# Mutating a minibinder against RNA 2',3'-cyclic phosphodiesterase

The starting design is a 92-residue minibinder that lays its first strand alongside a strand of RNA 2',3'-cyclic phosphodiesterase and rests its second helix against a target helix. All structures and binding effects here are computed, and none has been tested experimentally.

Target sequence: MPRLFTAIEIPEIVRAQLDLVRGNLPGAKWVDVEDMHLTIRFFGDIGNLEADELVSALARVDFDPFELKITGLGVFGGREPRALYAGIADAEPLNALQRASERAARAARLPPETRAFKPHITLARLKNTKPEMVARFLSGRPPLQAWPFTVDQFTLMSSRPGQGGGPYVREEHFHARPAWDAAQ

Starting binder: SDEEDEAAVRKLFAAFEAKVRRRNATSAEEVIEALFEALDESDSDDDYDYLVTFEPVPAADEGEQALRVTITRANSSKPETYTARYRAPRRR

Backbone model:
């Protein structure tokens, strides 16, 4: 069954800027530009009734548009690097949106998320990539340059079970309040 | 706990800094390699993963370079930051 998650889609111009990071890094499986996203909350493989309840709860999430800023390149993993990512500057509205996604999951009777929320955009998954290869790759590059962008919606997405990465299906879109309402 | 995670990251940074100094690092590559070495030698027998971000920053002195390294353990809400300074070789 498809695995579900909520995400922020990255604007086309920003995805193009991030795609410039792509290069020769042994063991890297680069994320397609169309699949770049910022995961808010992973729900996993859930039943149809839970999915319907989740969508209904997500539709009631209310938020104002906000800005996100990309900070730099990073590596996720322990003894072995497992992913290359773009970091996201701290933003309370994003944290609030993650908490709203968590409440929607609980309303659909899903298990609570136990991991701390660490916002990021995965650029490559790494397999058999040595730390020194990552060091060489990162040190040989210009500084990451990507524009800040406005978040005015989030998306429920799905992926195939048992495979990391895309392709992803956009199942539902959930929009922010119009900007004129924020003036109240 | 956040206190235990914070102490673990500070211990990691002390080892990392010592490696950078010991190597007389002259490039960002050497700094990044020193960090991964320190990660491998730490109490990494834990199953914890890290998020590590690297950001080049302007140096105050001509010829000096700096790399800001931010580390967060997967279960911690508090990132820790260290700025490694090194002097790049002039030419060749």
């Amino acid at each position: 069954m498809p695995r579900l998650f909520t995400a922020i889609e990255i604007p086309e111009i920003v995805r193009a800027q991030l795609d410039l990071v792509r290069g020769n890094l042994p063991g890297a499986k680069w994320v397609d530009v169309e699949d770049m996203h910022l995961t808010i909350r992973f729900f996993g493989d859930i039943g149809n009734l839970e999915a319907d309840e989740l969508v209904s709860a997500l539709a009631r999430v209310d938020f104002d548009p906000f800005e996100l800023k990309i900070t730099g390149l990073g590596v996720f993993g322990g003894r072995e690097p497992r992913a290359l990512y773009a970091g996201i500057a701290d933003a309370e509205p994003l944290n609030a949106l993650q908490r709203a996604s968590e409440r929607a999951a609980r309303a659909a009777r899903l298990p609570p998320e136990t991991r701390a929320f660490k916002p990021h955009i995965t650029l490559a998954r790494l397999k058999n990539t040595k730390p020194e290869m990552v060091a060489r790759f990162l040190s040989g590059r210009p500084p990451l340059q990507a524009w800040p962008f406005t978040v005015d919606q989030f998306t429920l997405m799905s992926s195939r079970p048992g495979q990391g990465g895309g392709p992803y299906v956009r199942e539902e879109h959930f929009h922010a309040r119009p900007a004129w309402d924020a003036a109240q | 706990s956040d206190e235990e995670d914070e102490a673990a990251v500070r211990k990691l940074f002390a080892a990392f800094e010592a490696k950078v100094r010991r190597r007389n690092a002259t490039s960002a590559e050497e700094v990044i390699e020193a960090l991964f070495e320190a990660l491998d030698e730490s109490d990494s027998d834990d199953d914890y993963d890290y998020l590590v971000t690297f950001e080049p920053v302007p140096a105050a002195d001509e010829g000096e370079q700096a790399l800001r390294v931010t580390i967060t353990r997967a279960n911690s809400s508090k990132p820790e930051t260290y700025t490694a300074r090194y002097r790049a070789p002039r030419r060749r």

Target residues are always labeled as such; all others belong to the binder. Along the strand, Tyr50, Val52 and Phe54 pair their backbones with target Gly77, Val75 and Leu73, while Leu51 lies against target Phe76, Tyr85 and Lys118. Ile32 and Phe36 cover a mostly nonpolar patch around the target helix. Salt bridges join Glu29 to target Arg136 and Asp49 to target Arg82.

## Valine in place of Thr53

Once Val53 is in the strand, affinity is predicted to be lower. Threonine touches target Gly72 and hydrogen-bonds to target Tyr85. Valine has a similar shape but no hydroxyl, so losing that bond is a plausible cause, although the variant cannot be placed reliably on the target. Threonine stays.

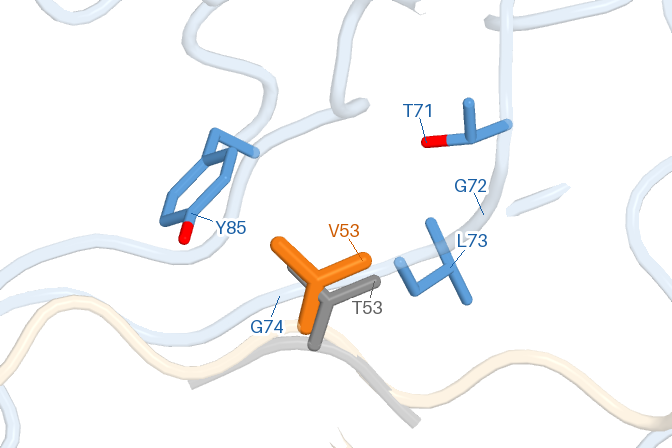
Valine in place of Thr53 near target Gly72 and Tyr85, with the old side chain gray, the new one orange and target residues blue. Each close-up shows one of several predicted models, with close polar atoms joined by dashes; only those that persist from model to model count as bonds in the text.

## Methionine in place of Ile32

With Met32, the modeled binder appears to bind just as tightly. Both hydrophobic side chains reach from the helix to target Ala135 and Leu138. Asp40 gains a salt bridge to target Arg79, perhaps offsetting packing lost by Ala28 and Phe36. The mutation is not kept.

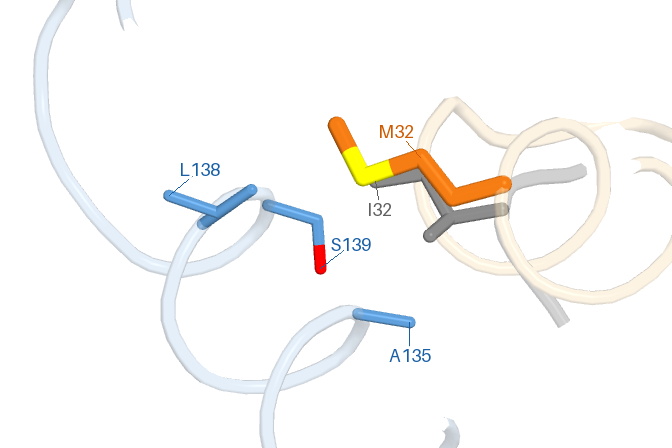
Methionine in place of Ile32, near target Ala135, Leu138 and Ser139.

## Serine in place of Glu29, valine in place of Asp49

With Ser29 and Val49, predictions suggest the binder may well bind less avidly. No dependable complex emerges. Removing the acidic partners of target Arg136 and Arg82 may be responsible, but neither mutation is isolated, and both are dropped.

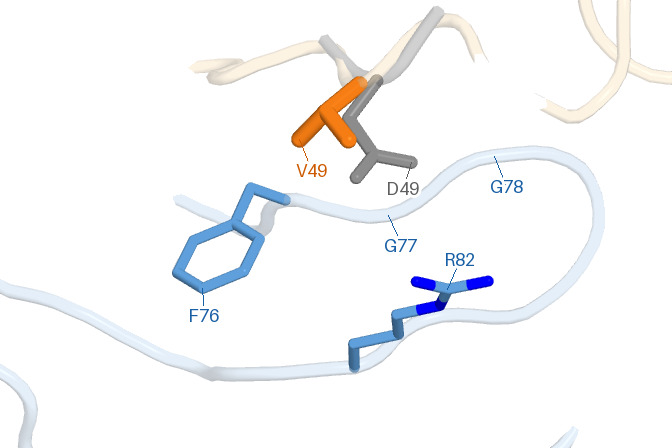
Valine in place of Asp49, near target Phe76 and Arg82.

## Alanine in place of Glu33, tyrosine in place of Phe54

The pairing of Ala33 and Tyr54 is worth a look, because it impairs predicted binding. Alanine shortens a helix side chain that touched target Glu132, and tyrosine adds a hydroxyl to a ring that lay against target Leu138. Burying that hydroxyl could be costly, but the binder's placement is too uncertain to tell. Neither is kept.

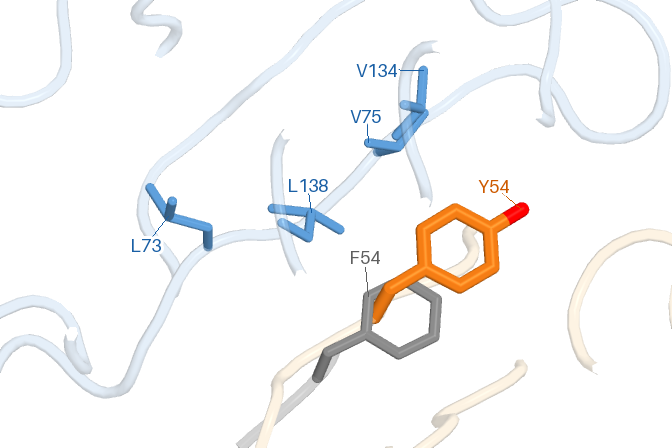
Tyrosine in place of Phe54, near target Leu73, Val75, Val134 and Leu138.

## Serine in place of Ala28, tyrosine in place of Phe36, phenylalanine in place of Tyr50

If these mutations go ahead, the starting design is expected to remain the better binder, so it stands. Hydroxyls appear at position 28, formerly against target Ser139, and position 36, formerly against target Val75, Pro131 and Val134, while strand position 50 loses one. The nonpolar patch may disfavor Tyr36, but no trustworthy arrangement is available to show this.

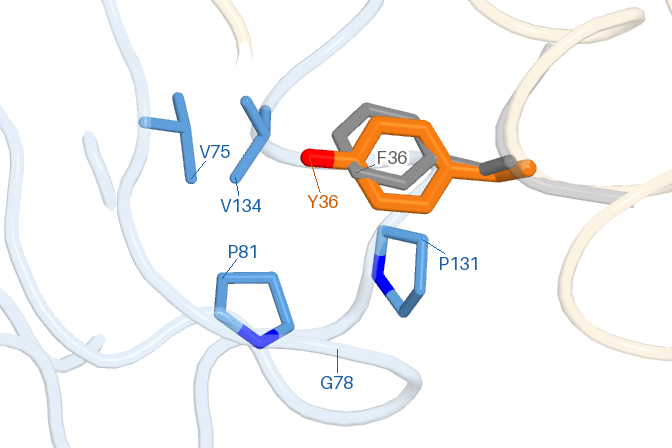
Tyrosine in place of Phe36, near target Val75, Pro131 and Val134.

## Phenylalanine in place of Leu51

Once Phe51 is in the strand, predicted affinity is much higher. The ring keeps leucine's contacts with target Phe76, Tyr85 and Lys118 and also reaches target His120, probably filling this aromatic site more completely. Elsewhere, Glu55 meets target Thr71, and Glu29 loses its salt bridge while replacing Ala28 against target Ser139. This becomes the best design so far.

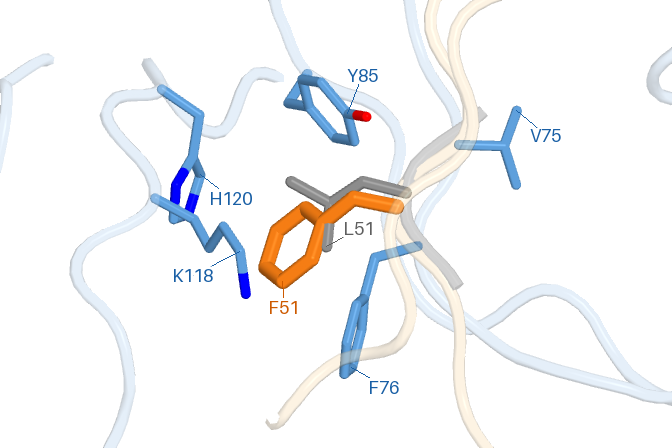
Phenylalanine in place of Leu51, among target Phe76, Tyr85, Lys118 and His120.

## Leucine in place of Phe36, tyrosine in place of Asp49

With Leu36 and Tyr49, the modeled binder appears to bind less tightly. Leucine still touches target Pro131 and Val134 and adds target Ala135. In the loop, tyrosine exchanges the salt bridge to target Arg82 for a hydrogen bond and loses the bond to the backbone of target Gly78. The missing charge may matter, as may the missing ring at 36. Both mutations are discarded.

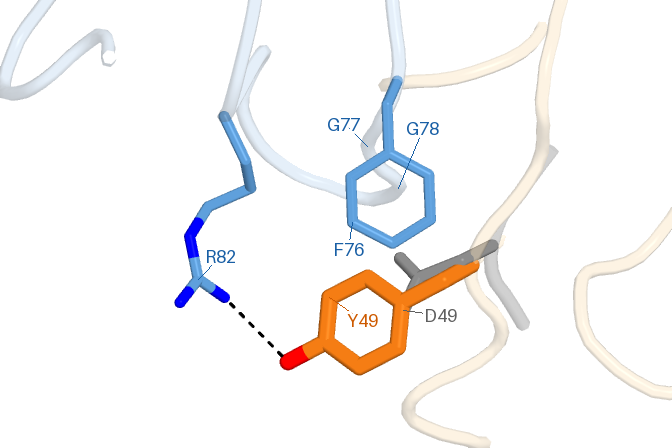
Tyrosine in place of Asp49, near target Phe76, Gly78 and Arg82.

## Glutamate in place of Asp46, tryptophan in place of Glu55, glutamate in place of Ala74

With these mutations, predictions suggest the binder may well bind just as before. Loop position 46 still makes no lasting contact, and Trp55, for all its bulk, touches only target Thr71. Glu74 adds packing against target Phe76 and a salt bridge to target Arg115, and Glu29 regains its bridge. The contacts do not explain the lack of benefit, and the variant is set aside.

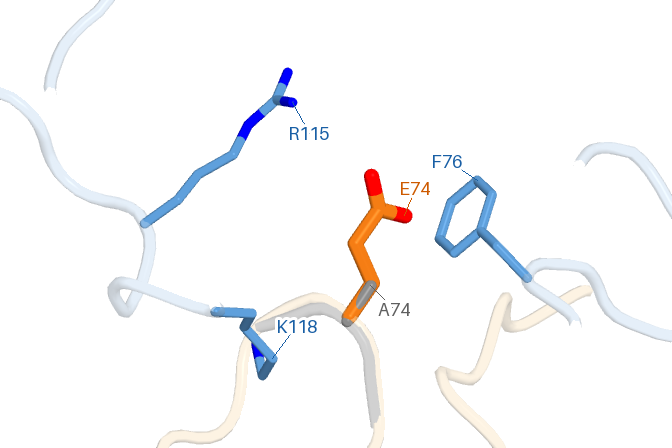
Glutamate in place of Ala74, near target Phe76, Arg115 and Lys118.

## Valine in place of Glu55, glutamate in place of Ala74

Val55 with Glu74 deserves attention, because the pair improves predicted binding. Valine, whose branched side chain suits strands, maintains the contact with target Thr71. In the loop, Glu74 retains the backbone hydrogen bond to target Lys118 and reaches target Phe76, this time without a salt bridge. A steadier strand or the added packing could account for the gain. Both are carried forward.

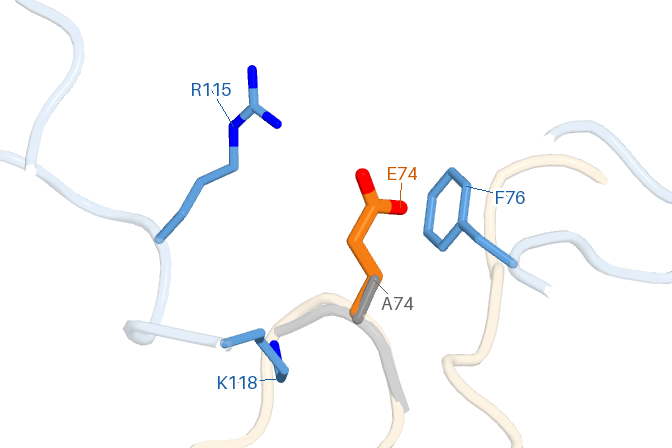
Glutamate in place of Ala74, beside target Phe76, Arg115 and Lys118.

## Phenylalanine in place of Tyr48

If Phe48 goes in, the best design so far is expected to be matched. The loop tyrosine only grazes target Gly78 and phenylalanine makes no persistent contact, so the hydroxyl probably contributes little. Tyrosine stays.

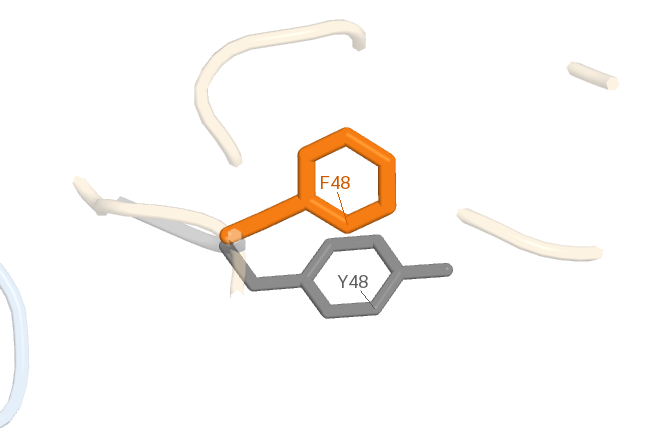
Phenylalanine in place of Tyr48, with no target residue close enough to draw.

## Glutamate in place of Asp49, isoleucine in place of Val52

Once Glu49 and Ile52 are in the sequence, computed affinity is about unchanged. Glutamate keeps the salt bridge to target Arg82 and packs against that residue, but loses the hydrogen bond to target Gly78. Isoleucine, branched like valine, preserves the backbone bonds to target Val75 and Tyr85. Neither is adopted.

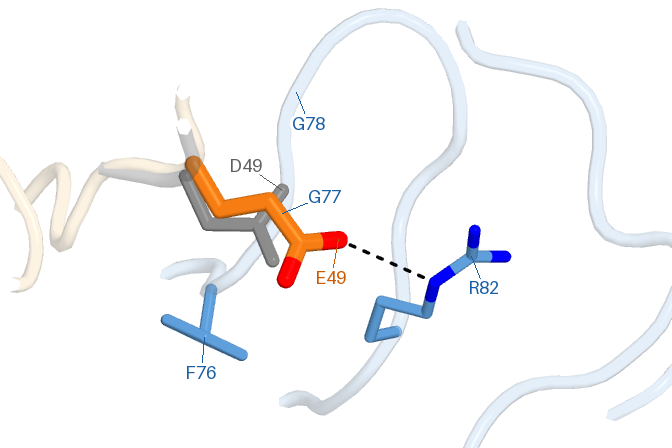
Glutamate in place of Asp49, near target Phe76, Gly77, Gly78 and Arg82.

## Glutamate in place of Asp49 alone

With only Glu49, the modeled binder appears to bind just as tightly. The same exchange of contacts recurs, suggesting that either acid can serve target Arg82. Aspartate stays.

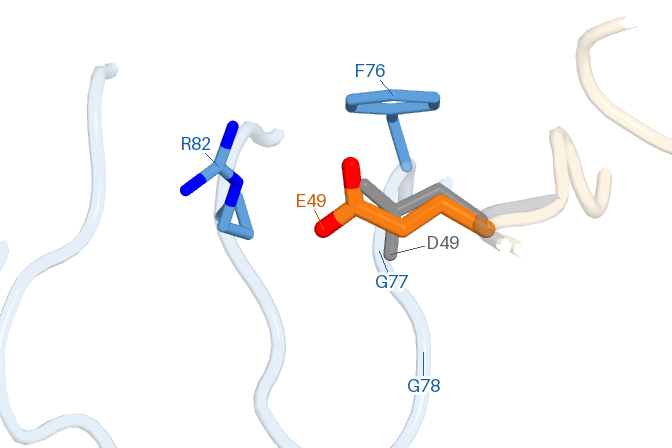
Glutamate in place of Asp49, beside target Phe76, Gly78 and Arg82.

## Tyrosine in place of Val52, methionine in place of Glu74

With Tyr52 and Met74, predictions suggest the binder may well bind far less avidly. Tyrosine keeps the backbone bonds but presses on target Val75, which Phe36 no longer touches, hinting at crowding. Methionine contacts target Phe76 and Arg115, yet both it and Thr72 lose their hold on target Lys118. Either disturbance could be responsible, and neither mutation is kept.

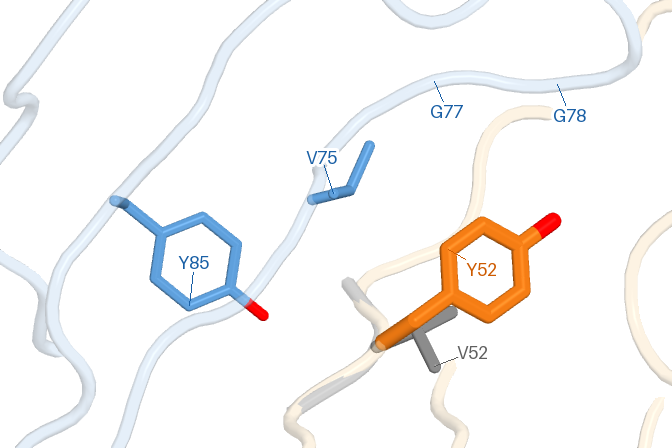
Tyrosine in place of Val52, near target Val75, Gly77 and Tyr85.

## Alanine in place of Phe51

Ala51 is worth a look, because it greatly impairs predicted binding. Its methyl group reaches only target Phe76, giving up target Tyr85, Lys118 and His120. Asp49 and Glu74 also lose contact with target Phe76, so the Phe51 ring may support its neighbors as well as fill the site. Phenylalanine stays.

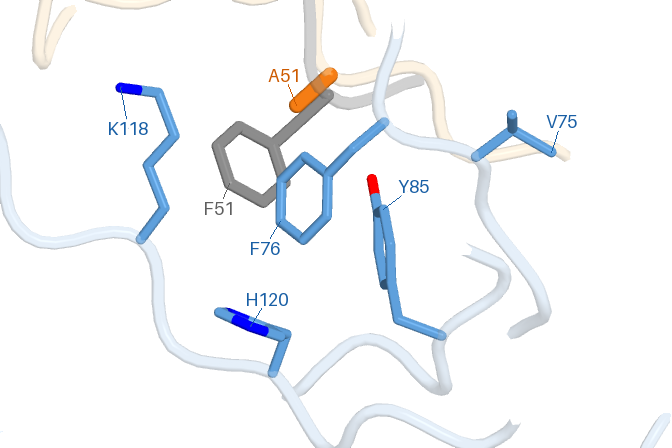
Alanine in place of Phe51, near target Phe76, Tyr85, Lys118 and His120.

## Tryptophan in place of Thr53, histidine in place of Val55

If Trp53 and His55 go ahead, the best design so far is expected to remain much the better binder. Tryptophan spreads over target Leu73, Gly74, Tyr85, Ala86 and Gly87 but forfeits threonine's hydrogen bond, while histidine only brushes target Thr71. Ile32 loses target Leu138 and Phe36 loses target Val75, so the added bulk may shift the helix. Both mutations are dropped.

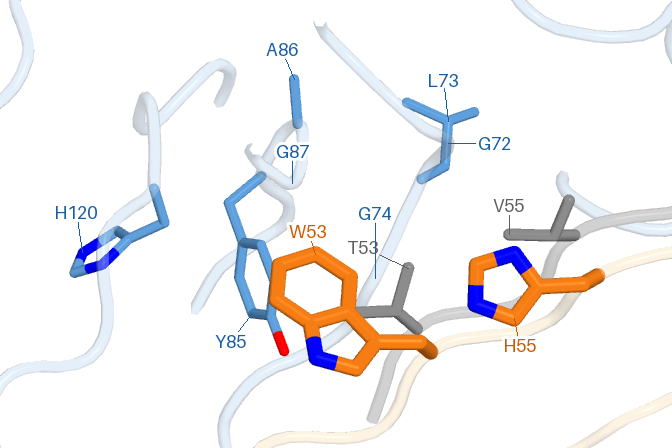
Tryptophan in place of Thr53 and histidine in place of Val55, with target Gly72, Leu73, Gly74 and Tyr85.

## Tyrosine in place of Phe51, leucine in place of Phe54, arginine in place of Val55

Once these strand mutations are in, predicted affinity is much lower. Tyr51 misses target His120, and Arg55 lets go of target Thr71. Leu54 retains its backbone pairing and touches target Leu138, though Ile32 no longer does. Looser packing is a likely cause, but no single mutation can be blamed. None is kept.

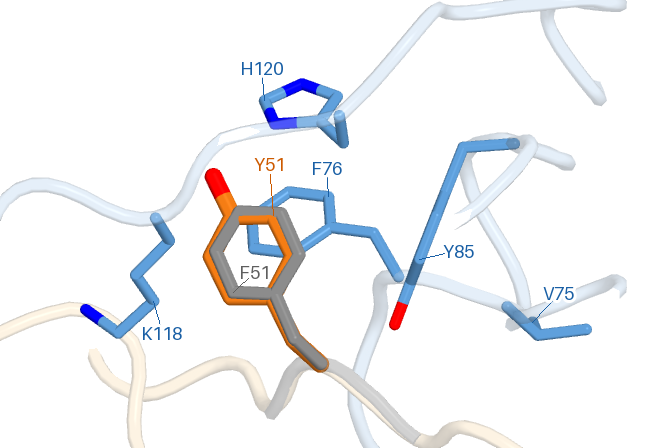
Tyrosine in place of Phe51, near target Phe76, Tyr85, Lys118 and His120.

## Methionine in place of Glu33, isoleucine in place of Leu39, alanine in place of Asp40

With these helix mutations, the modeled binder appears to bind more tightly. Where glutamate made only glancing contact, Met33 settles against target Pro131, Glu132 and Ala135. Ile39 sits more firmly on target Gly78, and Ala40 trades a salt bridge with target Arg79 for a backbone hydrogen bond. Closer packing and less repulsion from target Glu132 may both help, though the contributions cannot be separated. All three are kept.

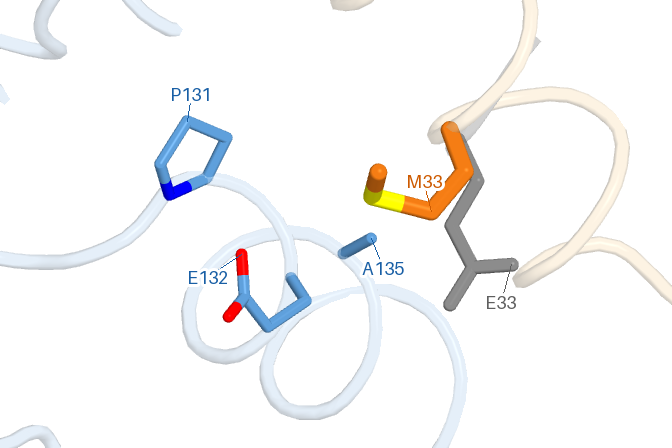
Methionine in place of Glu33, near target Pro131, Glu132 and Ala135.

## The resulting design

The best design overall carries Met33, Ile39, Ala40, Phe51, Val55 and Glu74. Its interface is modeled with confidence, and it is predicted to bind far better than the starting design.

Final binder: SDEEDEAAVRKLFAAFEAKVRRRNATSAEEVIMALFEAIAESDSDDDYDYFVTFVPVPAADEGEQALRVTITRENSSKPETYTARYRAPRRR

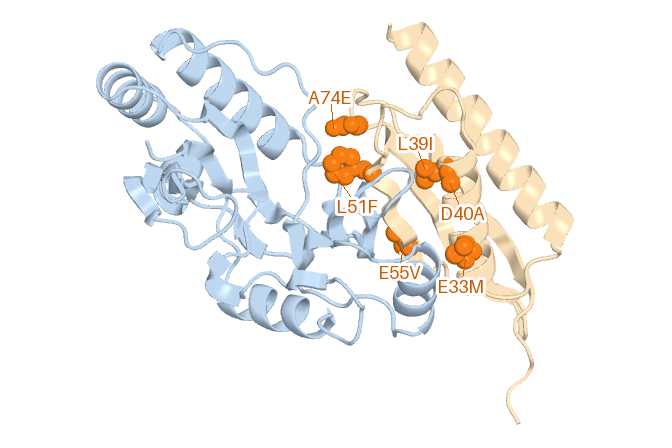
The final complex, with the target pale blue, the binder pale orange and side chains that differ from the start as orange spheres.

## What this target wants from a binder

The predictions favor a strand paired with target Leu73, Val75 and Gly77 that presents phenylalanine at position 51 to target Phe76, Tyr85, Lys118 and His120. They also favor threonine at 53, which can hydrogen-bond to target Tyr85. Single mutations support both preferences.

Evidence mostly from combined mutations favors an acid at 49 facing target Arg82, valine or isoleucine at 52, phenylalanine at 54, and Val55 together with Glu74. On the helix, the predictions favor hydrophobic side chains at 32, 33, 36 and 39, accompanied by Ala40.

They argue most clearly against shrinking Phe51 or removing the hydroxyl of Thr53. More tentatively, they discourage large aromatics at 52 and 53, hydroxyls on the rings at 36 and 54, and removal of the acids that face target Arg82 and Arg136.